The target was sulfiredoxin from Schizosaccharomyces pombe, an enzyme that repairs overoxidized peroxiredoxins. Its site was a surface of helices and loops where charged side chains lay beside hydrophobic patches.

Target sequence: MTSIHTGSNNNIVELDMSELIRPIPPVLDMNKVNSMMETMTGKTPPASCGLTSEDLEAGELPPVDVLTFKKSGKPYYFAFGGCHRLRAHDEAGRKKVRCKLVNCSPNTLRLYLGASANKFLDSD

Starting antibody Fv: VH: QVQLVQSGAEVKKPGASVKVSCKASGYTSTLHLMHWVRQAPGQGLEWMGWIQPADGGTNYAQKVQGRVTMTADTSTSTAYMDLRSLRSDDTAVYYCARNDGIYEMGVWGQGTTVTVSS VL: DIVMTQTPLSLSVTPGQPASISCKSSQSVLNPYGFYRLYWYLQKPGQPPQLLIYEYSNRFSGVPDRFSGSGSGTDFTLKISRVEAEDVGIYYCMQRVNQTRTFGQGTKVEIK

Structure prediction before any mutation:
């Protein structure tokens, strides 16, 4: 049982993967992508793919960590990790992925994006 | 290695339906998308859609939306494409093509000629 | 839908000479994961298409190194450094940035 203050699932949503921004090209191990796809069918136990979670249902993968930042009320979603899970969903023809949303500060966004953050942090 | 074998040629009249089959042999996974692509005589390739055999999900090209149904039978490793309300401009070779891991449409069937004429 | 435009639509090439085929997309083919979802296929006479180049620049298994893909954004190129008789056929680019796939019109390559 997850404690209320240490990892509640209250910020887990399904997002359309087309809404995600991934600014750094990933390096993929395609064996991991294939293993995750097999887990997503629900027929291969999660432990056989090197992932284990007592909280996961058959066919589930852990949610992708997503930084969210609002500009003028419009949310933007940044995925810096989870490249294998995202690729597996895309190869399986899925449009949506489970995401754990974490609000992003301007300083955090600059840390990850450098100068590219300026288009989201508009100093008008 | 995976091979895709399609059903034989068909001759149809306008207004009829056609159902083309595509059987996969060798190692295959129900995860990989199966595509249908057609080619009218002297013309280019036209993507018609895909089916995800594991969950039955489909995505159809807008041009054929409403006239096409794609299905899969995982117990026989066979995919089907049913095209209804045939017109003469549906005359084409119909290919099935399967994703092979990251290789988009990396395996192709031999093609099925469908002729629609009065 | 993303429109894929190939030029030229036809090439006649002297054996041993280079060939270059352009593919232009109406929108970027870069997906959120940092990959260009751009592919090249060859359809030899009387045969089904076969995968030649995946993710804009990678040769599929068994494809000779005289074939190379390059490009960025919306502009992509397939080059054949020295055309051989077995390279005759119709070359197609294809995109799969989203759930919809679209092919270019094709480029017919013939030997003079």
């Amino acid at each position: 049982m997850t404690s209320i203050h240490t990892g509640s699932n209250n910020n887990i949503v399904e997002l359309d993967m087309s809404e995600l921004i991934r600014p750094i090209p990933p390096v993929l191990d395609m064996n991991k992508v294939n293993s995750m796809m097999e887990t997503m069918t629900g027929k291969t136990p999660p432990a056989s793919c090197g992932l284990t979670s007592e909280d996961l249902e058959a066919g589930e993968l852990p949610p992708v960590d997503v930084l969210t930042f609002k500009k003028s009320g419009k949310p933007y979603y940044f995925a810096f990790g989870g490249c294998h899970r995202l690729r597996a969903h895309d190869e399986a023809g899925r449009k949506k992925v489970r995401c754990k949303l974490v609000n992003c500060s301007p300083n955090t966004l600059r840390l990850y994006l450098g100068a590219s953050a300026n288009k989201f942090l508009d100093s008008d | 290695q995976v091979q895709l074998v399609q059903s034989g040629a068909e001759v149809k009249k306008p207004g009829a339906s056609v159902k083309v089959s595509c059987k996969a042999s060798g190692y295959t996974s129900t995860l990989h998308l199966m595509h249908w692509v057609r080619q009218a005589p002297g013309q280019g390739l036209e993507w018609m859609g895909w089916i995800q055999p594991a969950d039955g999900g489909t995505n159809y090209a807008q041009k054929v939306q409403g006239r096409v149904t794609m299905t899969a039978d995982t117990s026989t490793s066979t995919a089907y494409m049913d095209l209804r309300s045939l017109r003469s401009d549906d005359t084409a070779v119909y290919y099935c093509a399967r994703n092979d891991g990251i290789y988009e449409m990396g395996v192709w069937g031999q093609g099925t000629t469908v002729t629609v004429s009065s | 839908d993303i429109v894929m435009t190939q030029t030229p639509l036809s090439l006649s090439v002297t054996p041993g000479q280079p060939a270059s085929i352009s593919c232009k997309s109406s929108q970027s083919v870069l997906n959120p994961y940092g990959f260009y979802r751009l592919y090249w296929y060859l359809q030899k006479p009387g045969q089904p298409p076969q995968l030649l180049i995946y993710e804009y620049s990678n040769r599929f298994s068994g494809v000779p190194d005289r074939f190379s893909g390059s490009g960025s954004g919306t502009d992509f190129t397939l080059k054949i450094s020295r055309v051989e008789a077995e390279d005759v056929g119709i070359y197609y680019c294809m995109q799969r940035v989203n759930q919809t796939r679209t092919f270019g019109q094709g480029t017919k390559v013939e030997i003079k």

Structures and binding effects alike were predicted by computation, with nothing measured experimentally. Numbering is sequential along each chain, and residues without a heavy-chain or light-chain label belong to the target. Each round applied swaps to the parent, the best design so far.

Round 1 tried heavy-chain Gln52→Ile, a large predicted loss. The glutamine, in CDR-H2, had hydrogen-bonded to the Ala92 backbone, which an isoleucine side chain cannot do. The position may need a polar group, but the variant could not be placed reliably on the target.

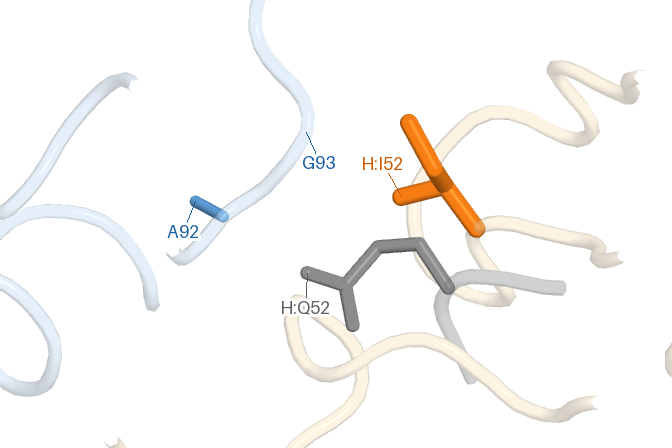
Heavy-chain Gln52→Ile with Ala92 and Gly93, showing the old side chain in gray, the new in orange and target residues in blue. Each close-up shows one of several predicted models, with close polar atoms joined by dashes; the text counts only contacts that most of the models share.

In round 2, heavy-chain Leu31→Val gave a slight predicted gain and was kept. This CDR-H1 residue still rested against Met37 and Glu38 but let go of Thr41. Heavy-chain Ile102 now reached Arg87 and light-chain Pro32 reached Ser18, perhaps reflecting a small shift in how the antibody sat.

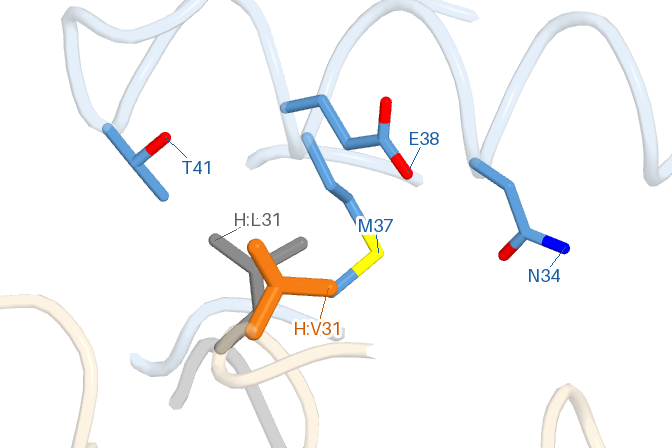
Heavy-chain Leu31→Val beside Met37, Glu38 and Thr41.

Round 3 paired heavy-chain His32→Gln with heavy-chain Ile102→Pro and was predicted to be slightly helpful. The glutamine only grazed Asn34 and Met37, as the histidine had. The proline held on to Met30, gave up Arg87 and may have stiffened CDR-H3. Both swaps entered the parent, their separate contributions unknown.

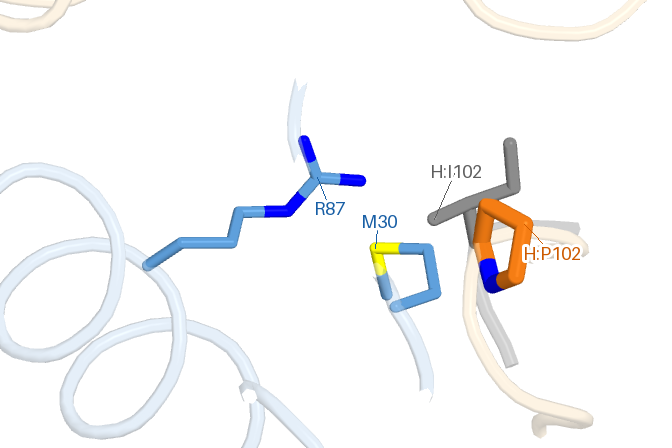
Heavy-chain Ile102→Pro with Met30 and Arg87.

Heavy-chain Asp55→Leu and light-chain Pro32→Ser, in round 4, were predicted to be very harmful. The aspartate had formed a salt bridge with Arg94, while the CDR-L1 proline had touched Ser18 and shared a backbone hydrogen bond with Arg22. No dependable complex emerged, so the lost charge pair was only a plausible cause.

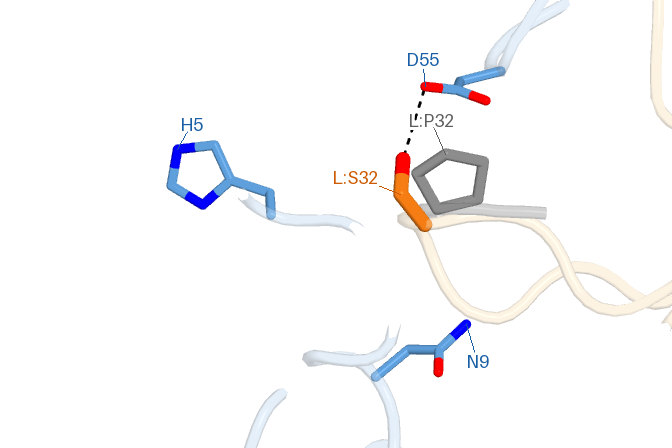
Light-chain Pro32→Ser, with the old binder laid onto the new pose, near target His5, Asn9 and Asp55.

Round 5 brought heavy-chain Gln32→Thr and light-chain Tyr33→His, with no predicted change, so the parent stayed. The tyrosine had lain against Met17, Leu86 and Asp90. Histidine left Asp90 but hydrogen-bonded to the Met17 and Leu20 backbones, possibly an even trade. The threonine merely brushed Met37.

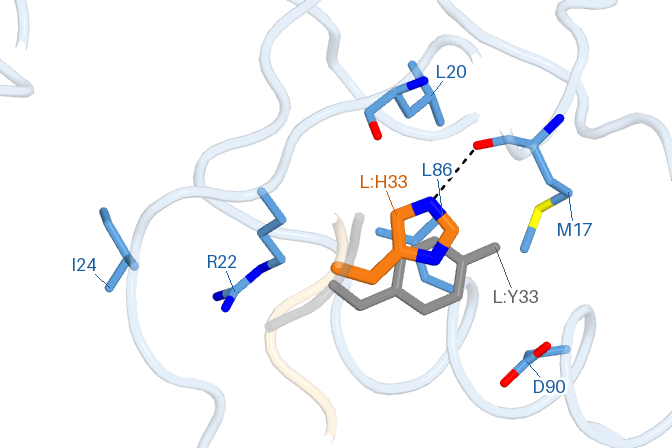
Light-chain Tyr33→His among Met17, Leu20, Leu86 and Asp90.

In round 6, heavy-chain Ala54→Tyr with light-chain Arg37→Gln was predicted to be harmless but was not kept. The tyrosine retained alanine's contact with Thr41 and added hydrogen bonds to Arg94 and the Megt40 backbone, while heavy-chain Asp55 lost its salt bridge. The glutamine removed a repulsion with Arg87 but also the salt bridges to Asp90 and Glu91. These effects may have cancelled.

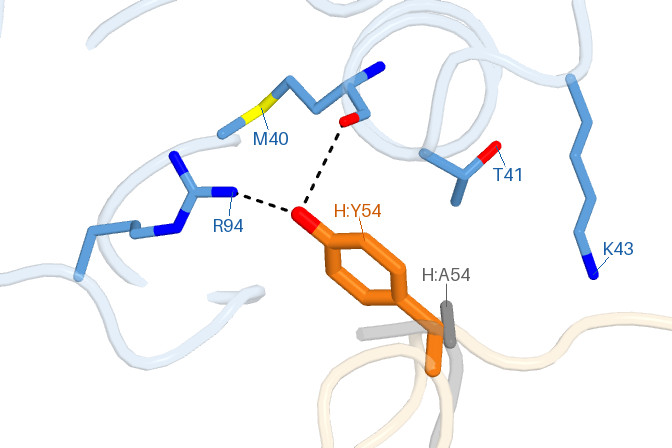
Heavy-chain Ala54→Tyr beside Met40, Thr41 and Arg94.

Light-chain Tyr33→Asp and light-chain Gln99→Thr produced a predicted loss in round 7. An aromatic ring covering Met17 and Leu86 became a negative charge next to Asp90. In CDR-L3, threonine still touched Lys95 but lacked glutamine's hydrogen bonds to Asp90 and the Arg94 backbone. Either swap could have been responsible.

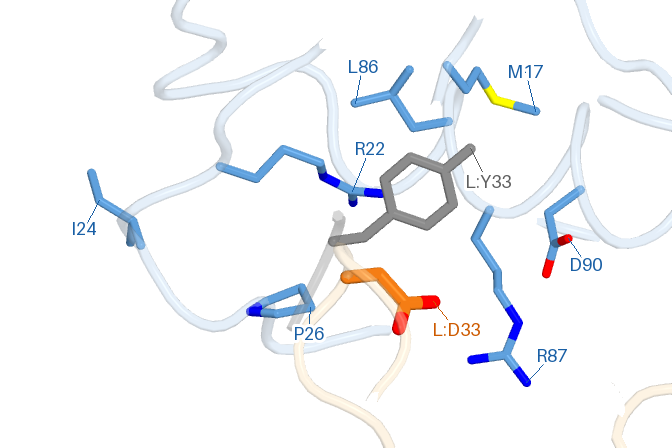
Light-chain Tyr33→Asp with Met17, Leu86 and Asp90.

Round 8 combined heavy-chain Asp55→Ser and light-chain Tyr56→Val, for a large predicted loss. Serine lacked the charge to pair with Arg94, and the tyrosine, though it had no lasting target contact, may have supported CDR-L2. The modelled complex was too uncertain to show new contacts.

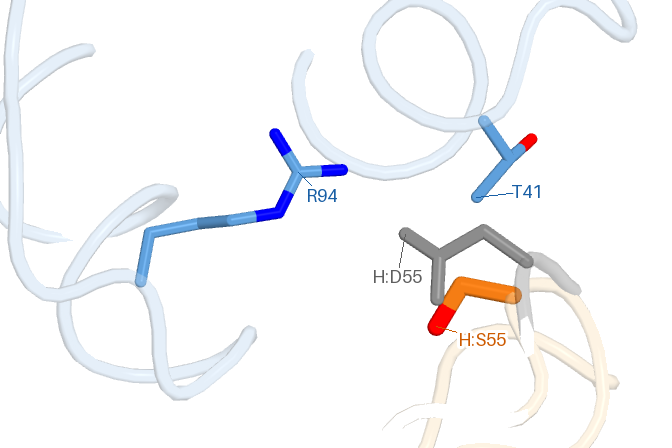
Heavy-chain Asp55→Ser near Thr41 and Arg94.

Heavy-chain Leu33→Tyr and heavy-chain Trp50→Ser were predicted to be strongly harmful in round 9. Both original residues had pressed against Gly93. The tyrosine stayed there and bonded to the Ala92 backbone, but the serine made no stable contact, and heavy-chain Asp55 parted from Arg94. Removing a broad ring from beside a glycine may have left a gap.

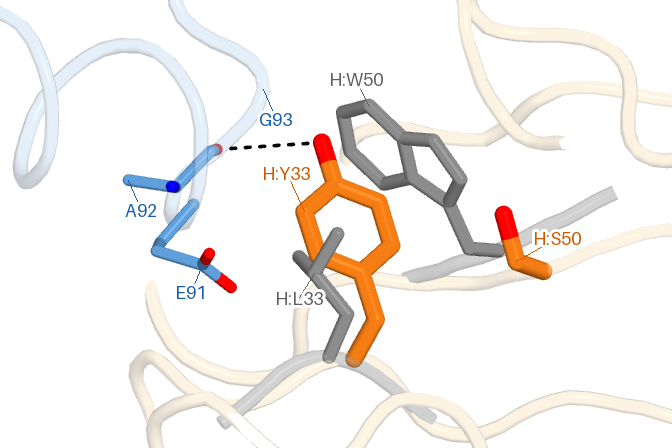
Heavy-chain Leu33→Tyr and heavy-chain Trp50→Ser with Glu91, Ala92 and Gly93.

Round 10, heavy-chain Val31→Asn, was predicted to be neutral. Asparagine remained against Met37 and Thr41 and exchanged the Glu38 contact for a hydrogen bond to the Met37 backbone, suggesting that this helix also accepted a small polar neighbour.

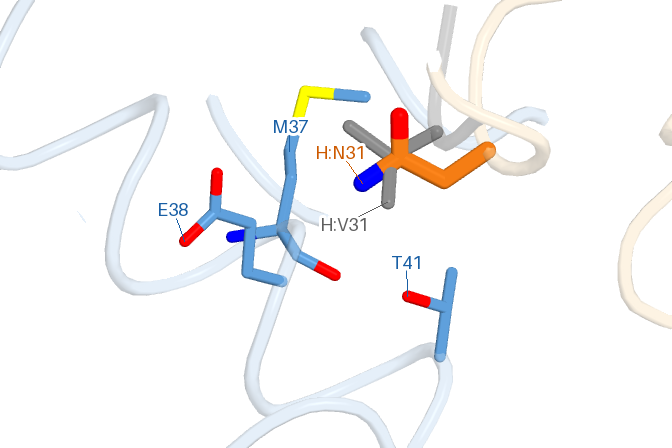
Heavy-chain Val31→Asn beside Met37, Glu38 and Thr41.

In round 11, heavy-chain Asp55→Ser plus light-chain Pro32→Ser led to a predicted loss. The light-chain serine preserved the Arg22 bond and added others to the Ser18 and Leu20 backbones. The heavy-chain serine only skimmed Thr41, with the Arg94 salt bridge gone. Together with rounds 4 and 8, this pointed to the aspartate, although none of these rounds changed it alone.

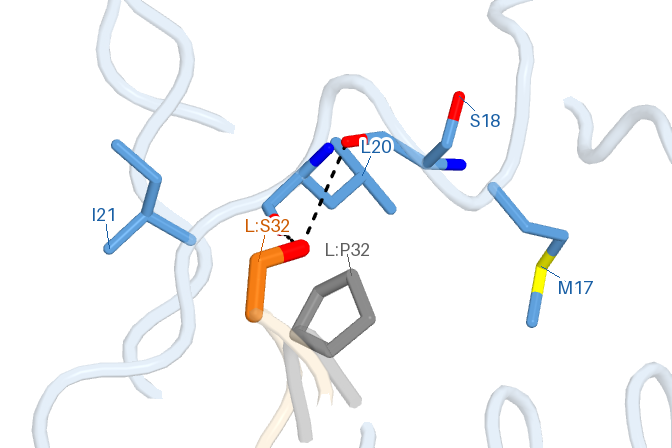
Light-chain Pro32→Ser with Ser18, Leu20 and Ile21.

Round 12 introduced heavy-chain Thr30→Asp and light-chain Glu55→Lys, and the predicted loss was large. The threonine had scarcely met Lys43, whereas the CDR-L2 glutamate had formed a salt bridge with Arg87. Lysine would be expected to repel that arginine, though there was no trustworthy structure to confirm it.

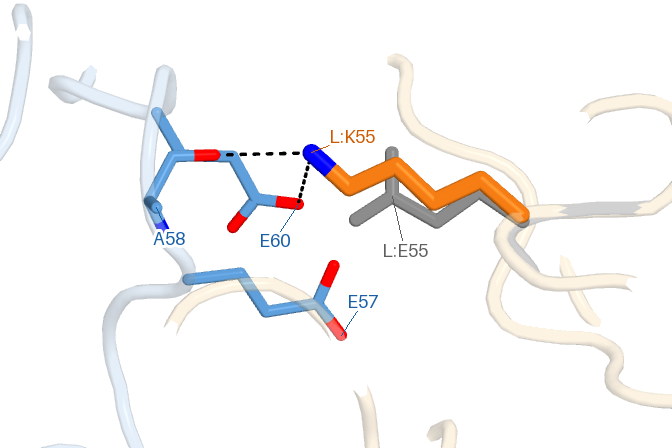
Light-chain Glu55→Lys, with the old binder laid onto the new pose, near target Glu57, Ala58 and Glu60.

Heavy-chain Gly101→Asn and light-chain Phe35→Leu left predicted binding about level in round 13. Where glycine had made only glancing contacts, asparagine hydrogen-bonded to Asn34 and Arg87 and leaned on Glu91. Leucine retained Pro26 but traded Leu28 for Arg87. The new bonds may have offset the missing ring.

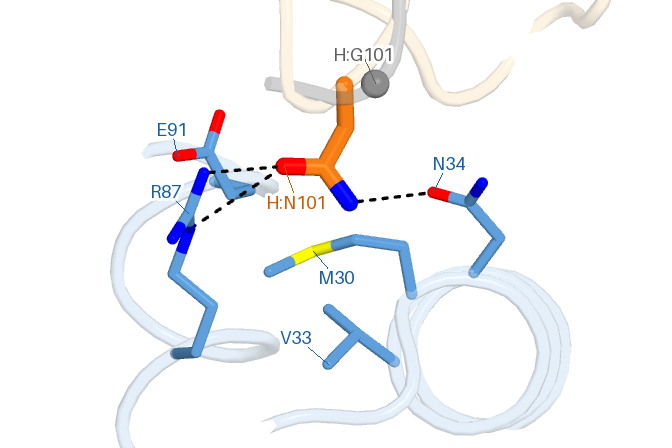
Heavy-chain Gly101→Asn among Asn34, Arg87 and Glu91.

Round 14 joined heavy-chain Val31→Ala to light-chain Pro32→Ser and was predicted to be harmless. Alanine touched Met37 but fell short of Glu38 and Thr41. Serine kept the proline's contacts and added a hydrogen bond to the Met17 backbone, perhaps compensating.

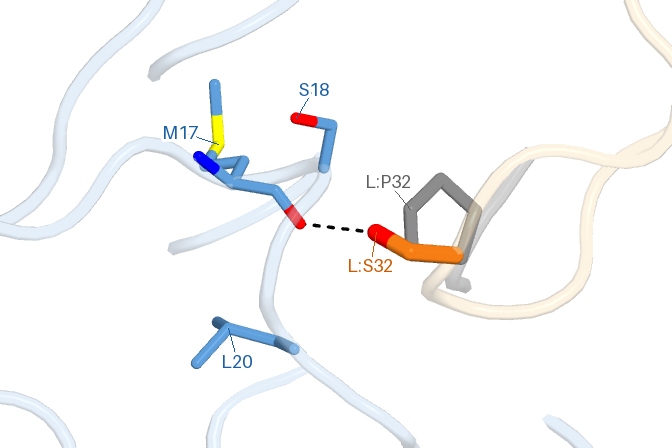
Light-chain Pro32→Ser beside Met17, Ser18 and Leu20.

In round 15, heavy-chain Val31→Ile and heavy-chain Ala54→Gly gave neither a predicted gain nor a loss. The larger isoleucine left Glu38 and extended to Met40 and Ala92, while glycine gave up Thr41. Heavy-chain Gln52 lost its Ala92 bond without a net penalty, so that bond alone probably did not explain round 1.

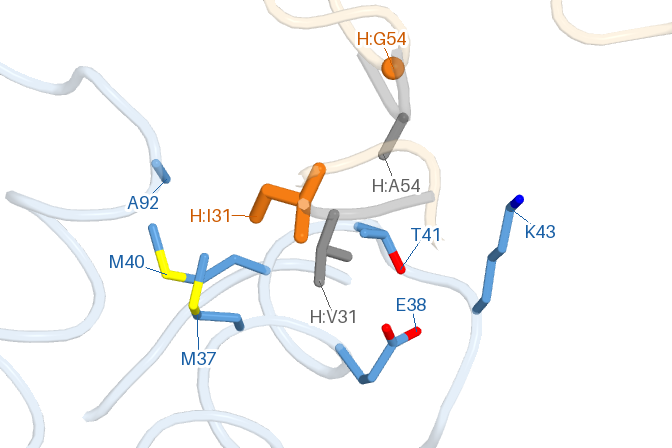
Heavy-chain Val31→Ile and heavy-chain Ala54→Gly with Met37, Met40, Thr41 and Ala92.

Light-chain Arg96→Lys, in round 16, was a probable predicted loss. The CDR-L3 arginine had bridged both Asp90 and Glu91, whereas lysine paired only with Glu91. Arginine's broad guanidinium group seemed better suited to spanning adjacent acids than lysine's single amine.

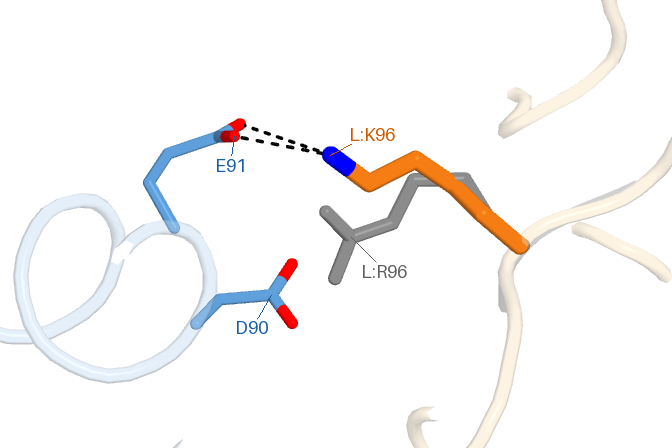
Light-chain Arg96→Lys with Asp90 and Glu91.

Round 17 tested light-chain Pro32→Gln and light-chain Glu55→Asp, which were predicted to be harmless together. Glutamine lost the Arg22 bond but hydrogen-bonded to the backbones of Met17, Ser18 and Leu20. Aspartate maintained the Arg87 salt bridge, suggesting that charge mattered more than length there.

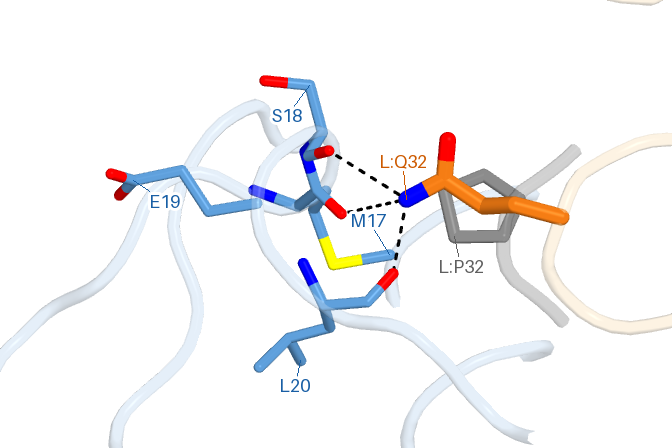
Light-chain Pro32→Gln near Met17, Ser18 and Leu20.

In round 18, heavy-chain Val31→Ile alone made no appreciable predicted difference, and the parent remained that of round 3. Isoleucine held Met37 and Thr41 and touched Ala92 in place of Glu38, so the extra bulk apparently just redistributed the packing.

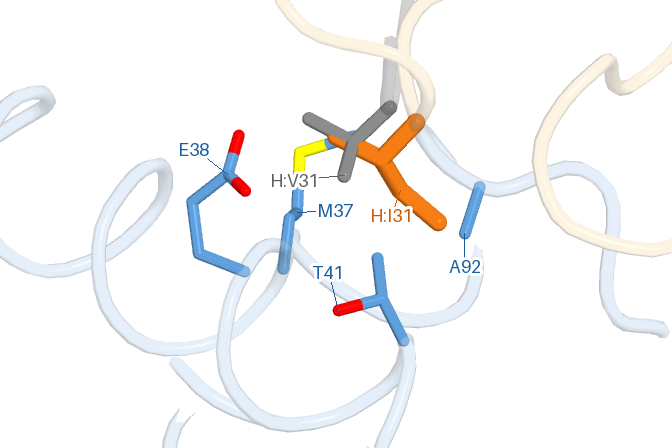
Heavy-chain Val31→Ile among Met37, Glu38, Thr41 and Ala92.

Round 19 combined heavy-chain Gln52→Asn with light-chain Pro32→Ser for a clear predicted gain, and both were kept. The shorter amide preserved the Ala92 backbone bond, although nearby heavy-chain packing against Thr41 and Gly93 thinned. Serine retained the Arg22 bond and added bonds to the Ser18 and Leu20 backbones, offering hydrogen-bond donors that proline lacks. Its earlier pairings had brought no gain, and neither swap was tested alone, so the credit belonged to the pair.

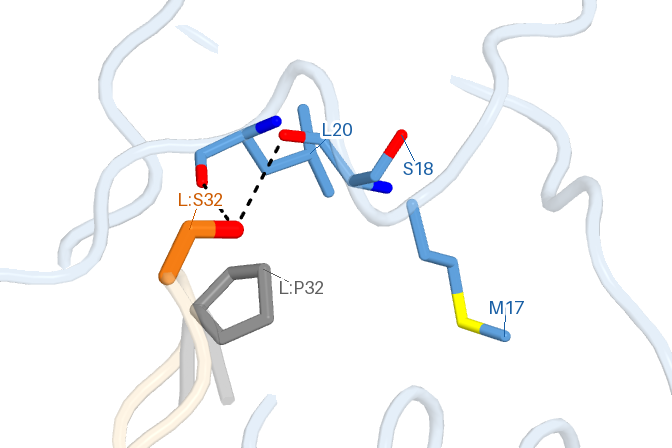
Light-chain Pro32→Ser with Met17, Ser18 and Leu20.

The round 19 design was the best overall, a large predicted gain over the start, with an interface modelled at moderate confidence. It carried the heavy-chain swaps Leu31→Val, His32→Gln, Gln52→Asn and Ile102→Pro, plus light-chain Pro32→Ser.

Final sequence: VH: QVQLVQSGAEVKKPGASVKVSCKASGYTSTVQLMHWVRQAPGQGLEWMGWINPADGGTNYAQKVQGRVTMTADTSTSTAYMDLRSLRSDDTAVYYCARNDGPYEMGVWGQGTTVTVSS VL: DIVMTQTPLSLSVTPGQPASISCKSSQSVLNSYGFYRLYWYLQKPGQPPQLLIYEYSNRFSGVPDRFSGSGSGTDFTLKISRVEAEDVGIYYCMQRVNQTRTFGQGTKVEIK

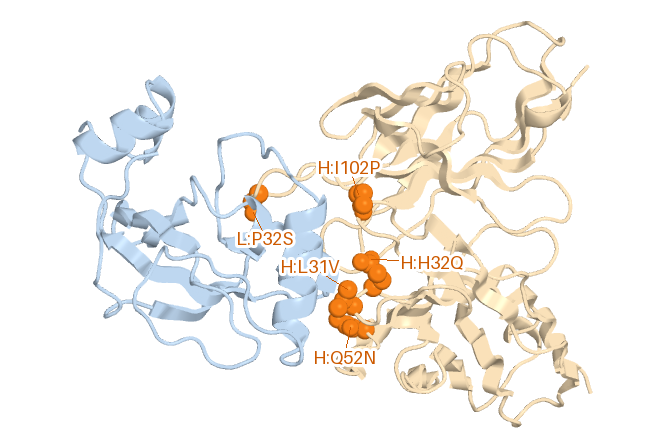
The final complex, with the target pale blue, the binder pale orange and side chains that differ from the start as orange spheres.

Overall, the predictions favored matching the target's charges: an acid at heavy-chain 55 for Arg94, either acid at light-chain 55 for Arg87, and probably arginine at light-chain 96 for Asp90 and Glu91. Exposed target backbone appeared to suit polar partners, with asparagine at heavy-chain 52, serine at light-chain 32 and glutamine at light-chain 99. The favored packing used a ring at light-chain 33 over Met17 and Leu86, a hydrophobic side chain at light-chain 35 against Pro26, and heavy-chain Trp50 and heavy-chain Pro102 against Gly93 and Met30, respectively. Heavy-chain 31 tolerated several small or medium side chains.

The predictions argued against isoleucine at heavy-chain 52. On the less direct evidence of paired swaps, they also disfavored neutralizing or reversing the binder's acids facing Arg94 and Arg87, placing a negative charge beside Asp90, and removing the tryptophan over Gly93.